# Substitutions in a minibinder against the toxin RelE

The target, the addiction module toxin RelE from Campylobacterota: MKWKINYYHNQNNKSPVKEWLETVGHEPKAEIFKIFEMLSTYGVELGLPFVRPIENKLYEVRAKDKSGIYRVLYFAYKEKTFVMLHGFQKKTQTTPRKEIEVALKRMKEVQNG

The starting design, a 70-residue minibinder: SYEEAKEIYEDFMEFVRRNGISASSYAFAAFLFPDGSEEISSEYSRIFESLSDDELDDLMDLLYDAFDDQ

In silico complex, binder last:
Amino acid sequence: MKWKINYYHNQNNKSPVKEWLETVGHEPKAEIFKIFEMLSTYGVELGLPFVRPIENKLYEVRAKDKSGIYRVLYFAYKEKTFVMLHGFQKKTQTTPRKEIEVALKRMKEVQNG
Amino acid sequence: SYEEAKEIYEDFMEFVRRNGISASSYAFAAFLFPDGSEEISSEYSRIFESLSDDELDDLMDLLYDAFDDQ
Repeated sequence: MKWKINYYHNQNNKSPVKEWLETVGHEPKAEIFKIFEMLSTYGVELGLPFVRPIENKLYEVRAKDKSGIYRVLYFAYKEKTFVMLHGFQKKTQTTPRKEIEVALKRMKEVQNG
Repeated sequence: SYEEAKEIYEDFMEFVRRNGISASSYAFAAFLFPDGSEEISSEYSRIFESLSDDELDDLMDLLYDAFDDQ
């Protein structure tokens, strides 16, 4: 039972999270994509330590290597689809409210579109 | 607790040894989320949910050191 991995796109049909992933180094990007494959395989059953609920319907993908700590915020959408909303490299222990608000705004856009 | 999480790591290492498979993130996911065993996956979830972000990161460092080809 396979889930699809989709990406948020803005009004110019660009995906900020895909563009961000292109700036991520090869090794941490590979870790992120391994977790995307696990999400595709396990769906909503996948949990810690790979993914964690944040708030509302938002979840975070958790990747780390020697270059830093990486997070991708996402949510489960209709028709067995995960939508990747926002990626960032974590600078502090806690996920900044600013990053969560970006993802929440994008999630609302996807749900209303 | 972190002590309980380290026991999960040790159980995982025994699991891969007994099954003759390589330690990997995919093998660990299969270990944590076995088909038809929600009781087991719920227990692992409860333990991981008790950990701070720092403790989760420490556990993942331990696991990444054990993963062969990732």

The site centres on a largely hydrophobic target loop, L46, G47, L48, P49 and F50. It is flanked by a helix carrying K34, E37, M38 and Y42, and by basic strands carrying R52, R62, K64 and R71. Binder helix 2 lays Y26, F28, A29 and F33 against the target's helix and loop, helix 3 adds F48, and helix 4 turns acidic side chains toward the strands.

All structures and binding outcomes here are computed predictions, not measurements.

## P34→E

With P34→E, the binder is predicted to grip the target better. The proline in helix 2 makes no lasting contact, whereas the glutamate lies against target Y42 and hydrogen-bonds to it. That bond probably helps, as may removing a proline from a helix. This variant becomes the working design.

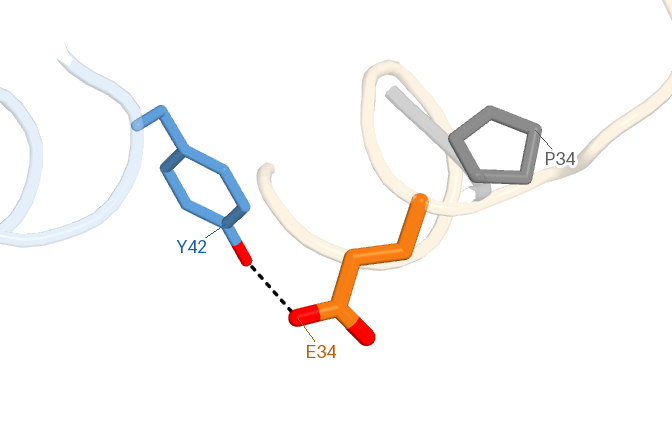
P34→E beside target Y42, with the old side chain in gray, the new one in orange and the target in blue. These views use one predicted model apiece and draw its polar contacts as dashes; a bond that most other predictions lack is treated as absent in the text.

## S41→K + D57→E

Put simply, S41→K + D57→E makes the modelled binder stick more tightly. Position 41, in helix 3, stays off the target. In helix 4, D57 already pairs with target R62 and R71. The longer glutamate keeps both, adds a salt bridge and a backbone hydrogen bond to K64, and reaches I69. Binder Y64 also settles against target K64, while binder D53 loses its bridges to R62 and K90. Extra reach seems the likelier explanation, but neither substitution is tested alone. Both are carried forward.

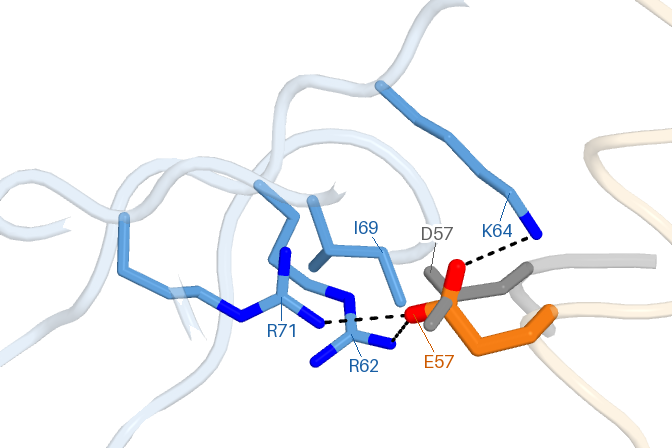
D57→E with target R62, K64, I69 and R71.

## S25→E

The S25→E variant is computed to be roughly affinity-neutral. This helix 2 serine only grazes the target. Glutamate forms a salt bridge with target K34 but sits near the like-charged E31, and binder D69 loses its own bridge to K34. Along with some reshuffling on helix 4, gains and losses appear to cancel, and S25 stays.

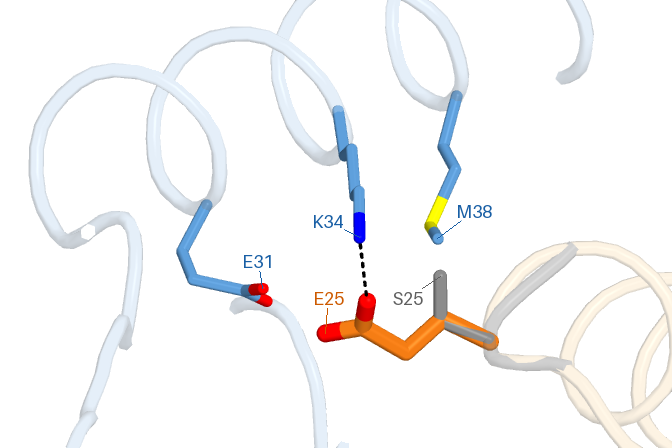
S25→E with target E31, K34 and M38.

## F33→D

Introducing F33→D is expected to lower binding sharply. The helix 2 phenylalanine nestles among target Y42, L46, G47 and F50. With aspartate the binder cannot be placed reliably, so there are no new contacts to read. Presumably a small, charged group is a poor replacement for a ring in this greasy spot. F33 is retained.

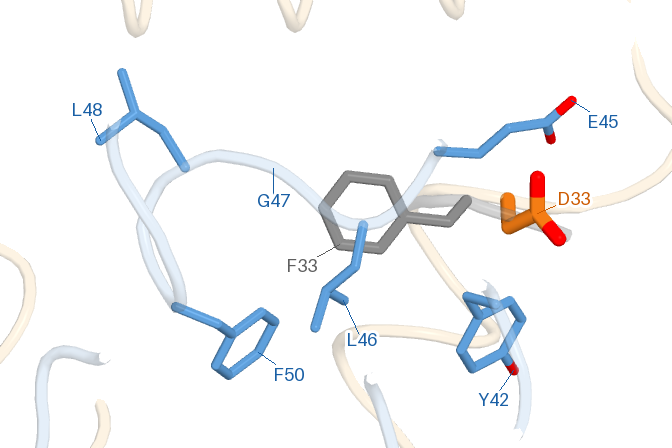
F33→D with target Y42 and nearby loop residues, including L46, G47 and F50.

## F28→V

With F28→V, the predicted grip is far worse. From helix 2, F28 covers both target P49 and F50, while valine reaches only F50. The lost ring-on-proline packing is a likely cause, and valine is also less comfortable in a helix. Binder D53 regains its bridge to K90, but the working design keeps F28.

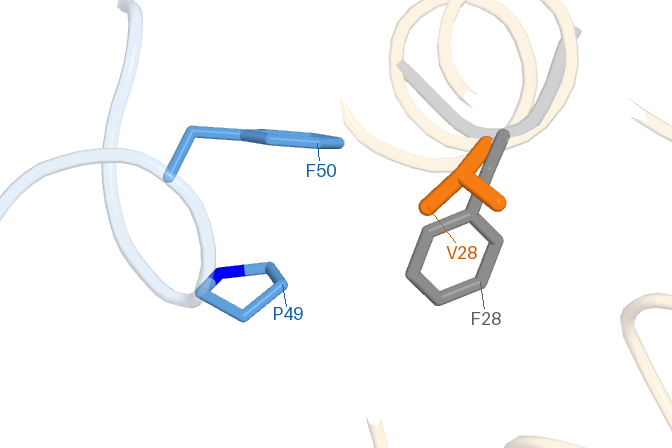
F28→V with target P49 and F50.

## F33→Y

F33→Y makes the binder stick less tightly in the prediction. Tyrosine preserves the contacts with target Y42, L46 and F50, but trades packing against G47 for a hydrogen bond to its backbone. That bond may not repay the cost of taking a hydroxyl out of water. The substitution is dropped.

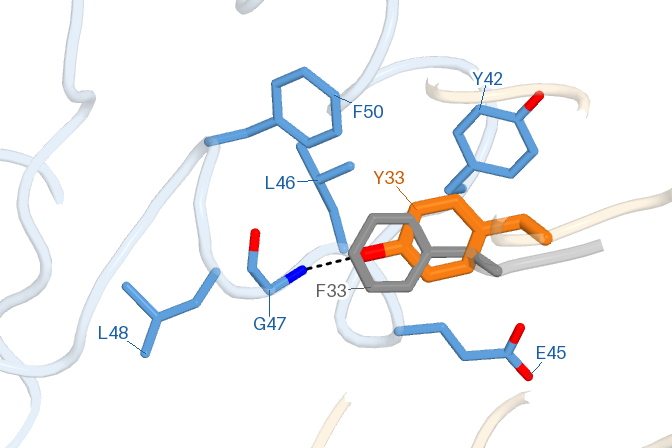
F33→Y among target residues including Y42, L46, G47 and F50.

## Y26→E

The Y26→E variant is a predicted affinity-reducing change. The helix 2 tyrosine rests on target K34 and E37 and hydrogen-bonds to E37. Glutamate merely brushes K34 and M38, and binder D69 loses its bridge to K34. An acid lacks the ring's packing surface and probably makes a poor neighbour for E37, so Y26 remains.

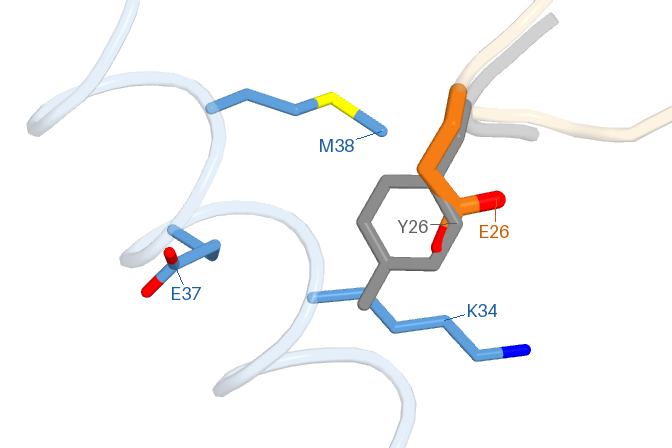
Y26→E with target K34, E37 and M38.

## D69→W

Introducing D69→W lowers computed binding. D69, in the binder's C-terminal tail, forms a salt bridge with target K34, whereas tryptophan finds no stable partner. The variant apparently gives up a charge pair for bulk with nowhere to settle, and is set aside.

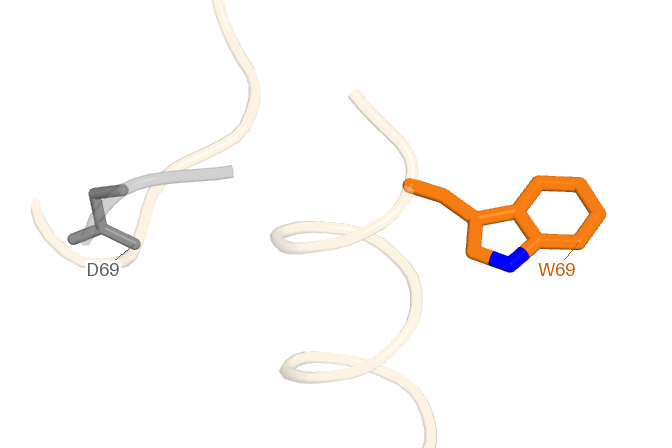
D69→W, with the old binder laid onto the new pose and no target residue close enough to draw.

## F48→I

With F48→I, the binder is expected to hold the target less well. F48 in helix 3 spans target L48 and P49, but isoleucine touches only L48. Binder E57 also loses its bridges to R62 and R71, which suggests that the smaller side chain alters how neighbouring helix 4 sits. F48 is kept.

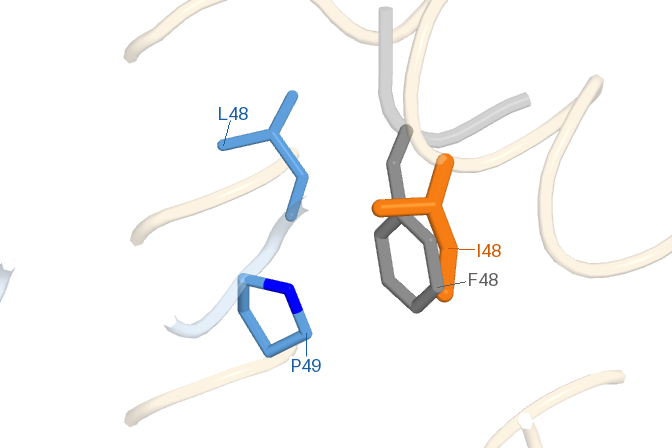
F48→I with target L48 and P49.

## M60→D

Put simply, M60→D tightens predicted binding. The helix 4 methionine lies against target P49, while aspartate instead pairs with R62. The surroundings adjust: binder L63 takes up P49 as F48 leaves it, binder Y64 hydrogen-bonds to the K66 backbone, and binder E57 loses its bridge to K64. Giving up a hydrophobic contact plausibly works here because a positive charge is within reach and another residue covers the proline. D60 joins the working design.

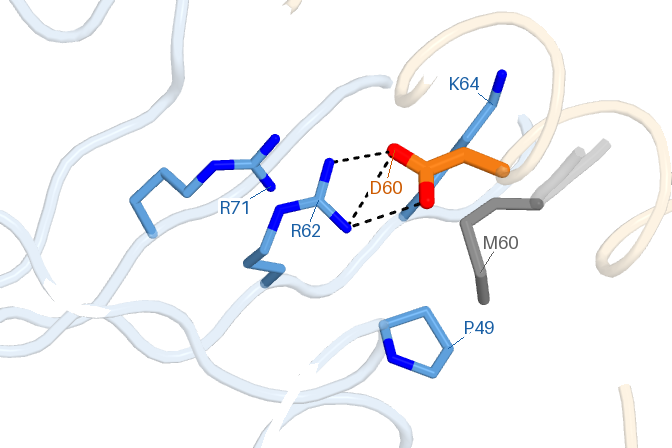
M60→D with target P49, R62, K64 and R71.

## F33→Y alongside D60

In the new working design, F33→Y is again modelled as affinity-reducing. Tyrosine makes the same trade at target G47, packing for a backbone hydrogen bond. Binder L32 gains contact with F50 and binder F48 with P49, while binder D69 loses a backbone hydrogen bond to K34. The repeated result suggests that this spot prefers a wholly nonpolar ring, and F33 stays.

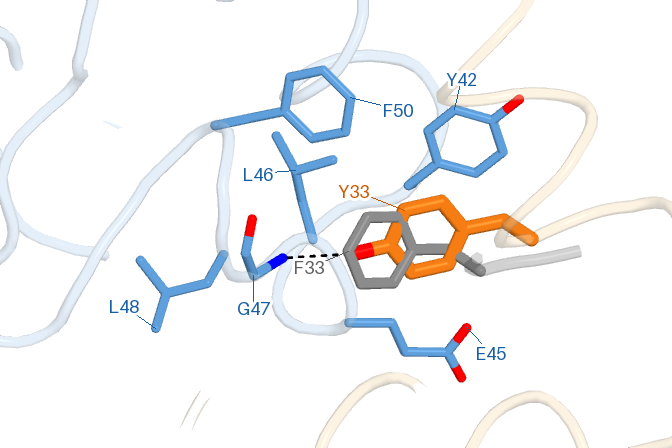
F33→Y with target Y42 and loop residues including L46, G47 and F50.

## L32→F

Introducing L32→F is predicted to lower binding greatly. L32, in helix 2, only skims target L48, P49 and F50, and with phenylalanine no trustworthy arrangement of the complex emerges. The ring may crowd the loop or the binder's own helices, but there are no contacts to confirm this. Leucine is retained.

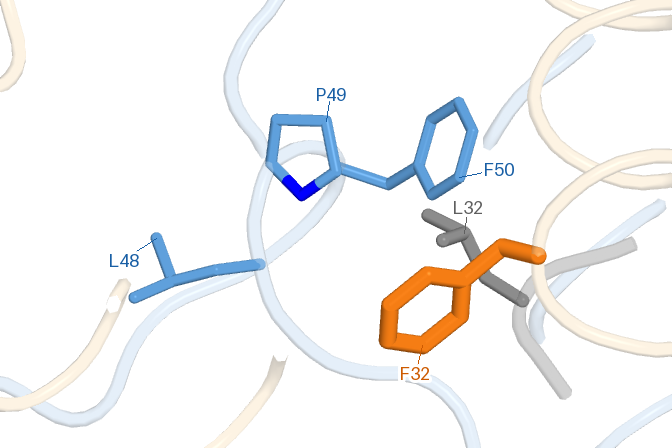
L32→F with target L48, P49 and F50.

## Y26→E + D60→T

With Y26→E + D60→T, the modelled grip is far weaker. Position 26 loses its packing against target K34 and its hydrogen bond to E37, and threonine at 60 touches K64 in place of the salt bridge to R62. Binder L63 lets go of P49, and binder Y64 of D65 and K66, though E57 recovers its bridge to K64. Both flanks of the site seem to suffer. Y26→E is unfavourable alone in the earlier variant, but the share of D60→T is not isolated. Neither is kept.

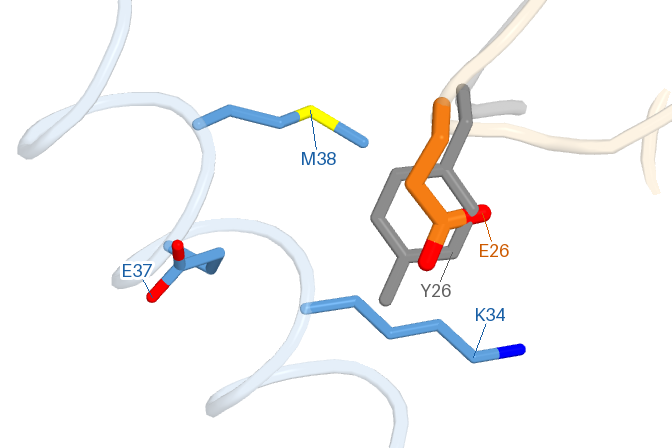
Y26→E, one of the pair, with target K34, E37 and M38.

## L56→R + E57→Q

L56→R + E57→Q is expected to make the binder stick less tightly. On helix 4, L56 rests against target L48. Arginine instead contacts Q93 and comes close to the positive R52, which loses its bridge to binder D53. E57, by now only brushing target I69, becomes a glutamine hydrogen-bonded to Q93. New contacts elsewhere, including binder K41 with target E45, do not rescue the variant. Lost packing and a less acidic helix could both contribute, and the pair is discarded.

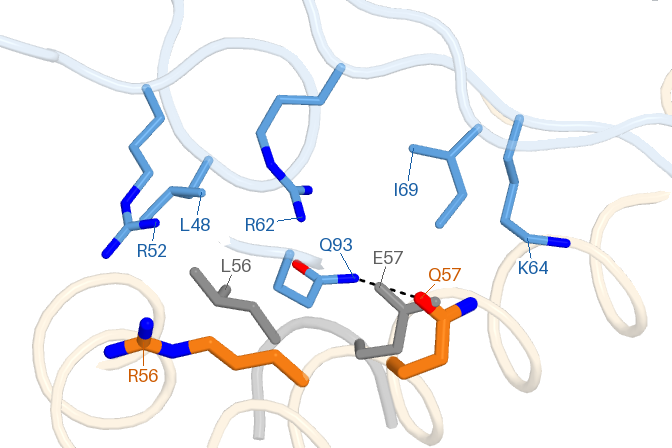
L56→R + E57→Q with target L48, R52, R62, K64, I69 and Q93.

## F15→W

The F15→W variant is predicted to be about affinity-neutral. Neither ring at this helix 1 position makes a persistent contact with the target, which probably explains the indifference. The working design is unchanged.

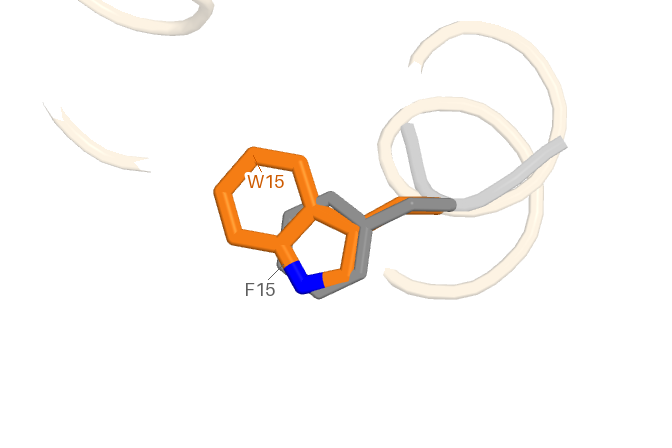
F15→W, with no target residue near enough to draw.

## E49→L

Introducing E49→L raises computed binding. The helix 3 glutamate hardly meets target L48, whereas leucine fits against both L48 and P53. This seems to extend the hydrophobic interface at an edge where a charge contributes little. The substitution is kept.

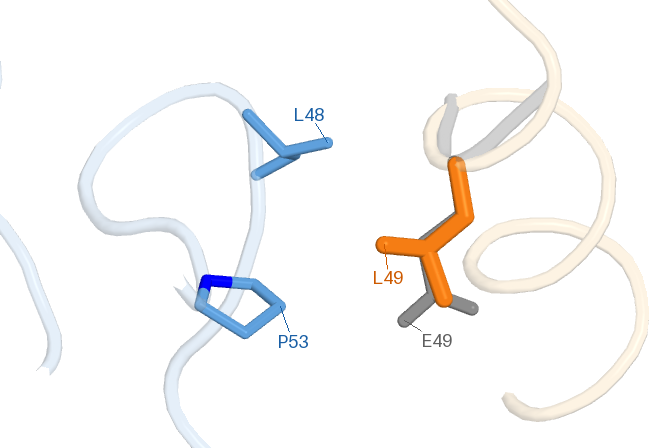
E49→L with target L48 and P53.

## P34→E + S41→K + E49→L + D57→E + M60→D

The best design overall carries these five substitutions. It is predicted to bind far better than the starting design, with a confidently modelled interface.

Its sequence: SYEEAKEIYEDFMEFVRRNGISASSYAFAAFLFEDGSEEIKSEYSRIFLSLSDDELEDLDDLLYDAFDDQ

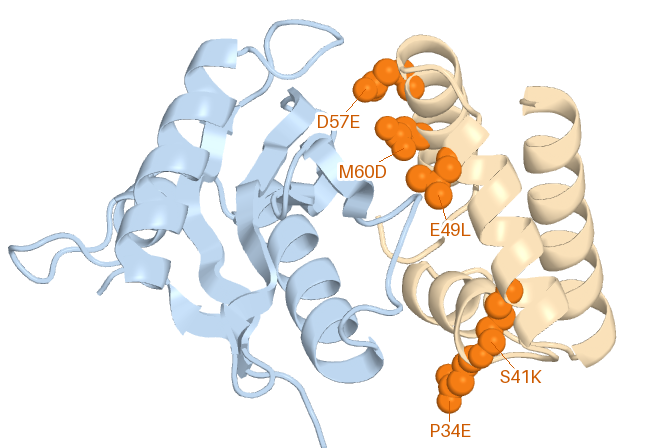
The whole final complex, with the target in pale blue, the binder in pale orange and the side chains that differ from the start as orange spheres.

## What RelE wants from a binder

The predictions favor a nonpolar centre over the target's L46–F50 loop. Binder positions 28, 33 and 48 do best with phenylalanine among the residues tried, and leucines at 49, 56 and 63 add cover over target L48, P49 and P53. Against the target helix, they favor tyrosine at binder position 26 for K34 and E37, glutamate at 34 for Y42, and aspartate at 69 for K34. Facing the basic strands they favor an acidic helix 4, where D53, D60 and D61 end up paired with target R52, R62 and K64.

The predictions argue against shrinking the central rings, adding polarity at 33, enlarging 32, replacing the ring at 26 with an acid, or shifting helix 4 toward positive charge. A new hydrogen bond or salt bridge is not enough in itself, and has to be weighed against the contacts it displaces and the charges beside it.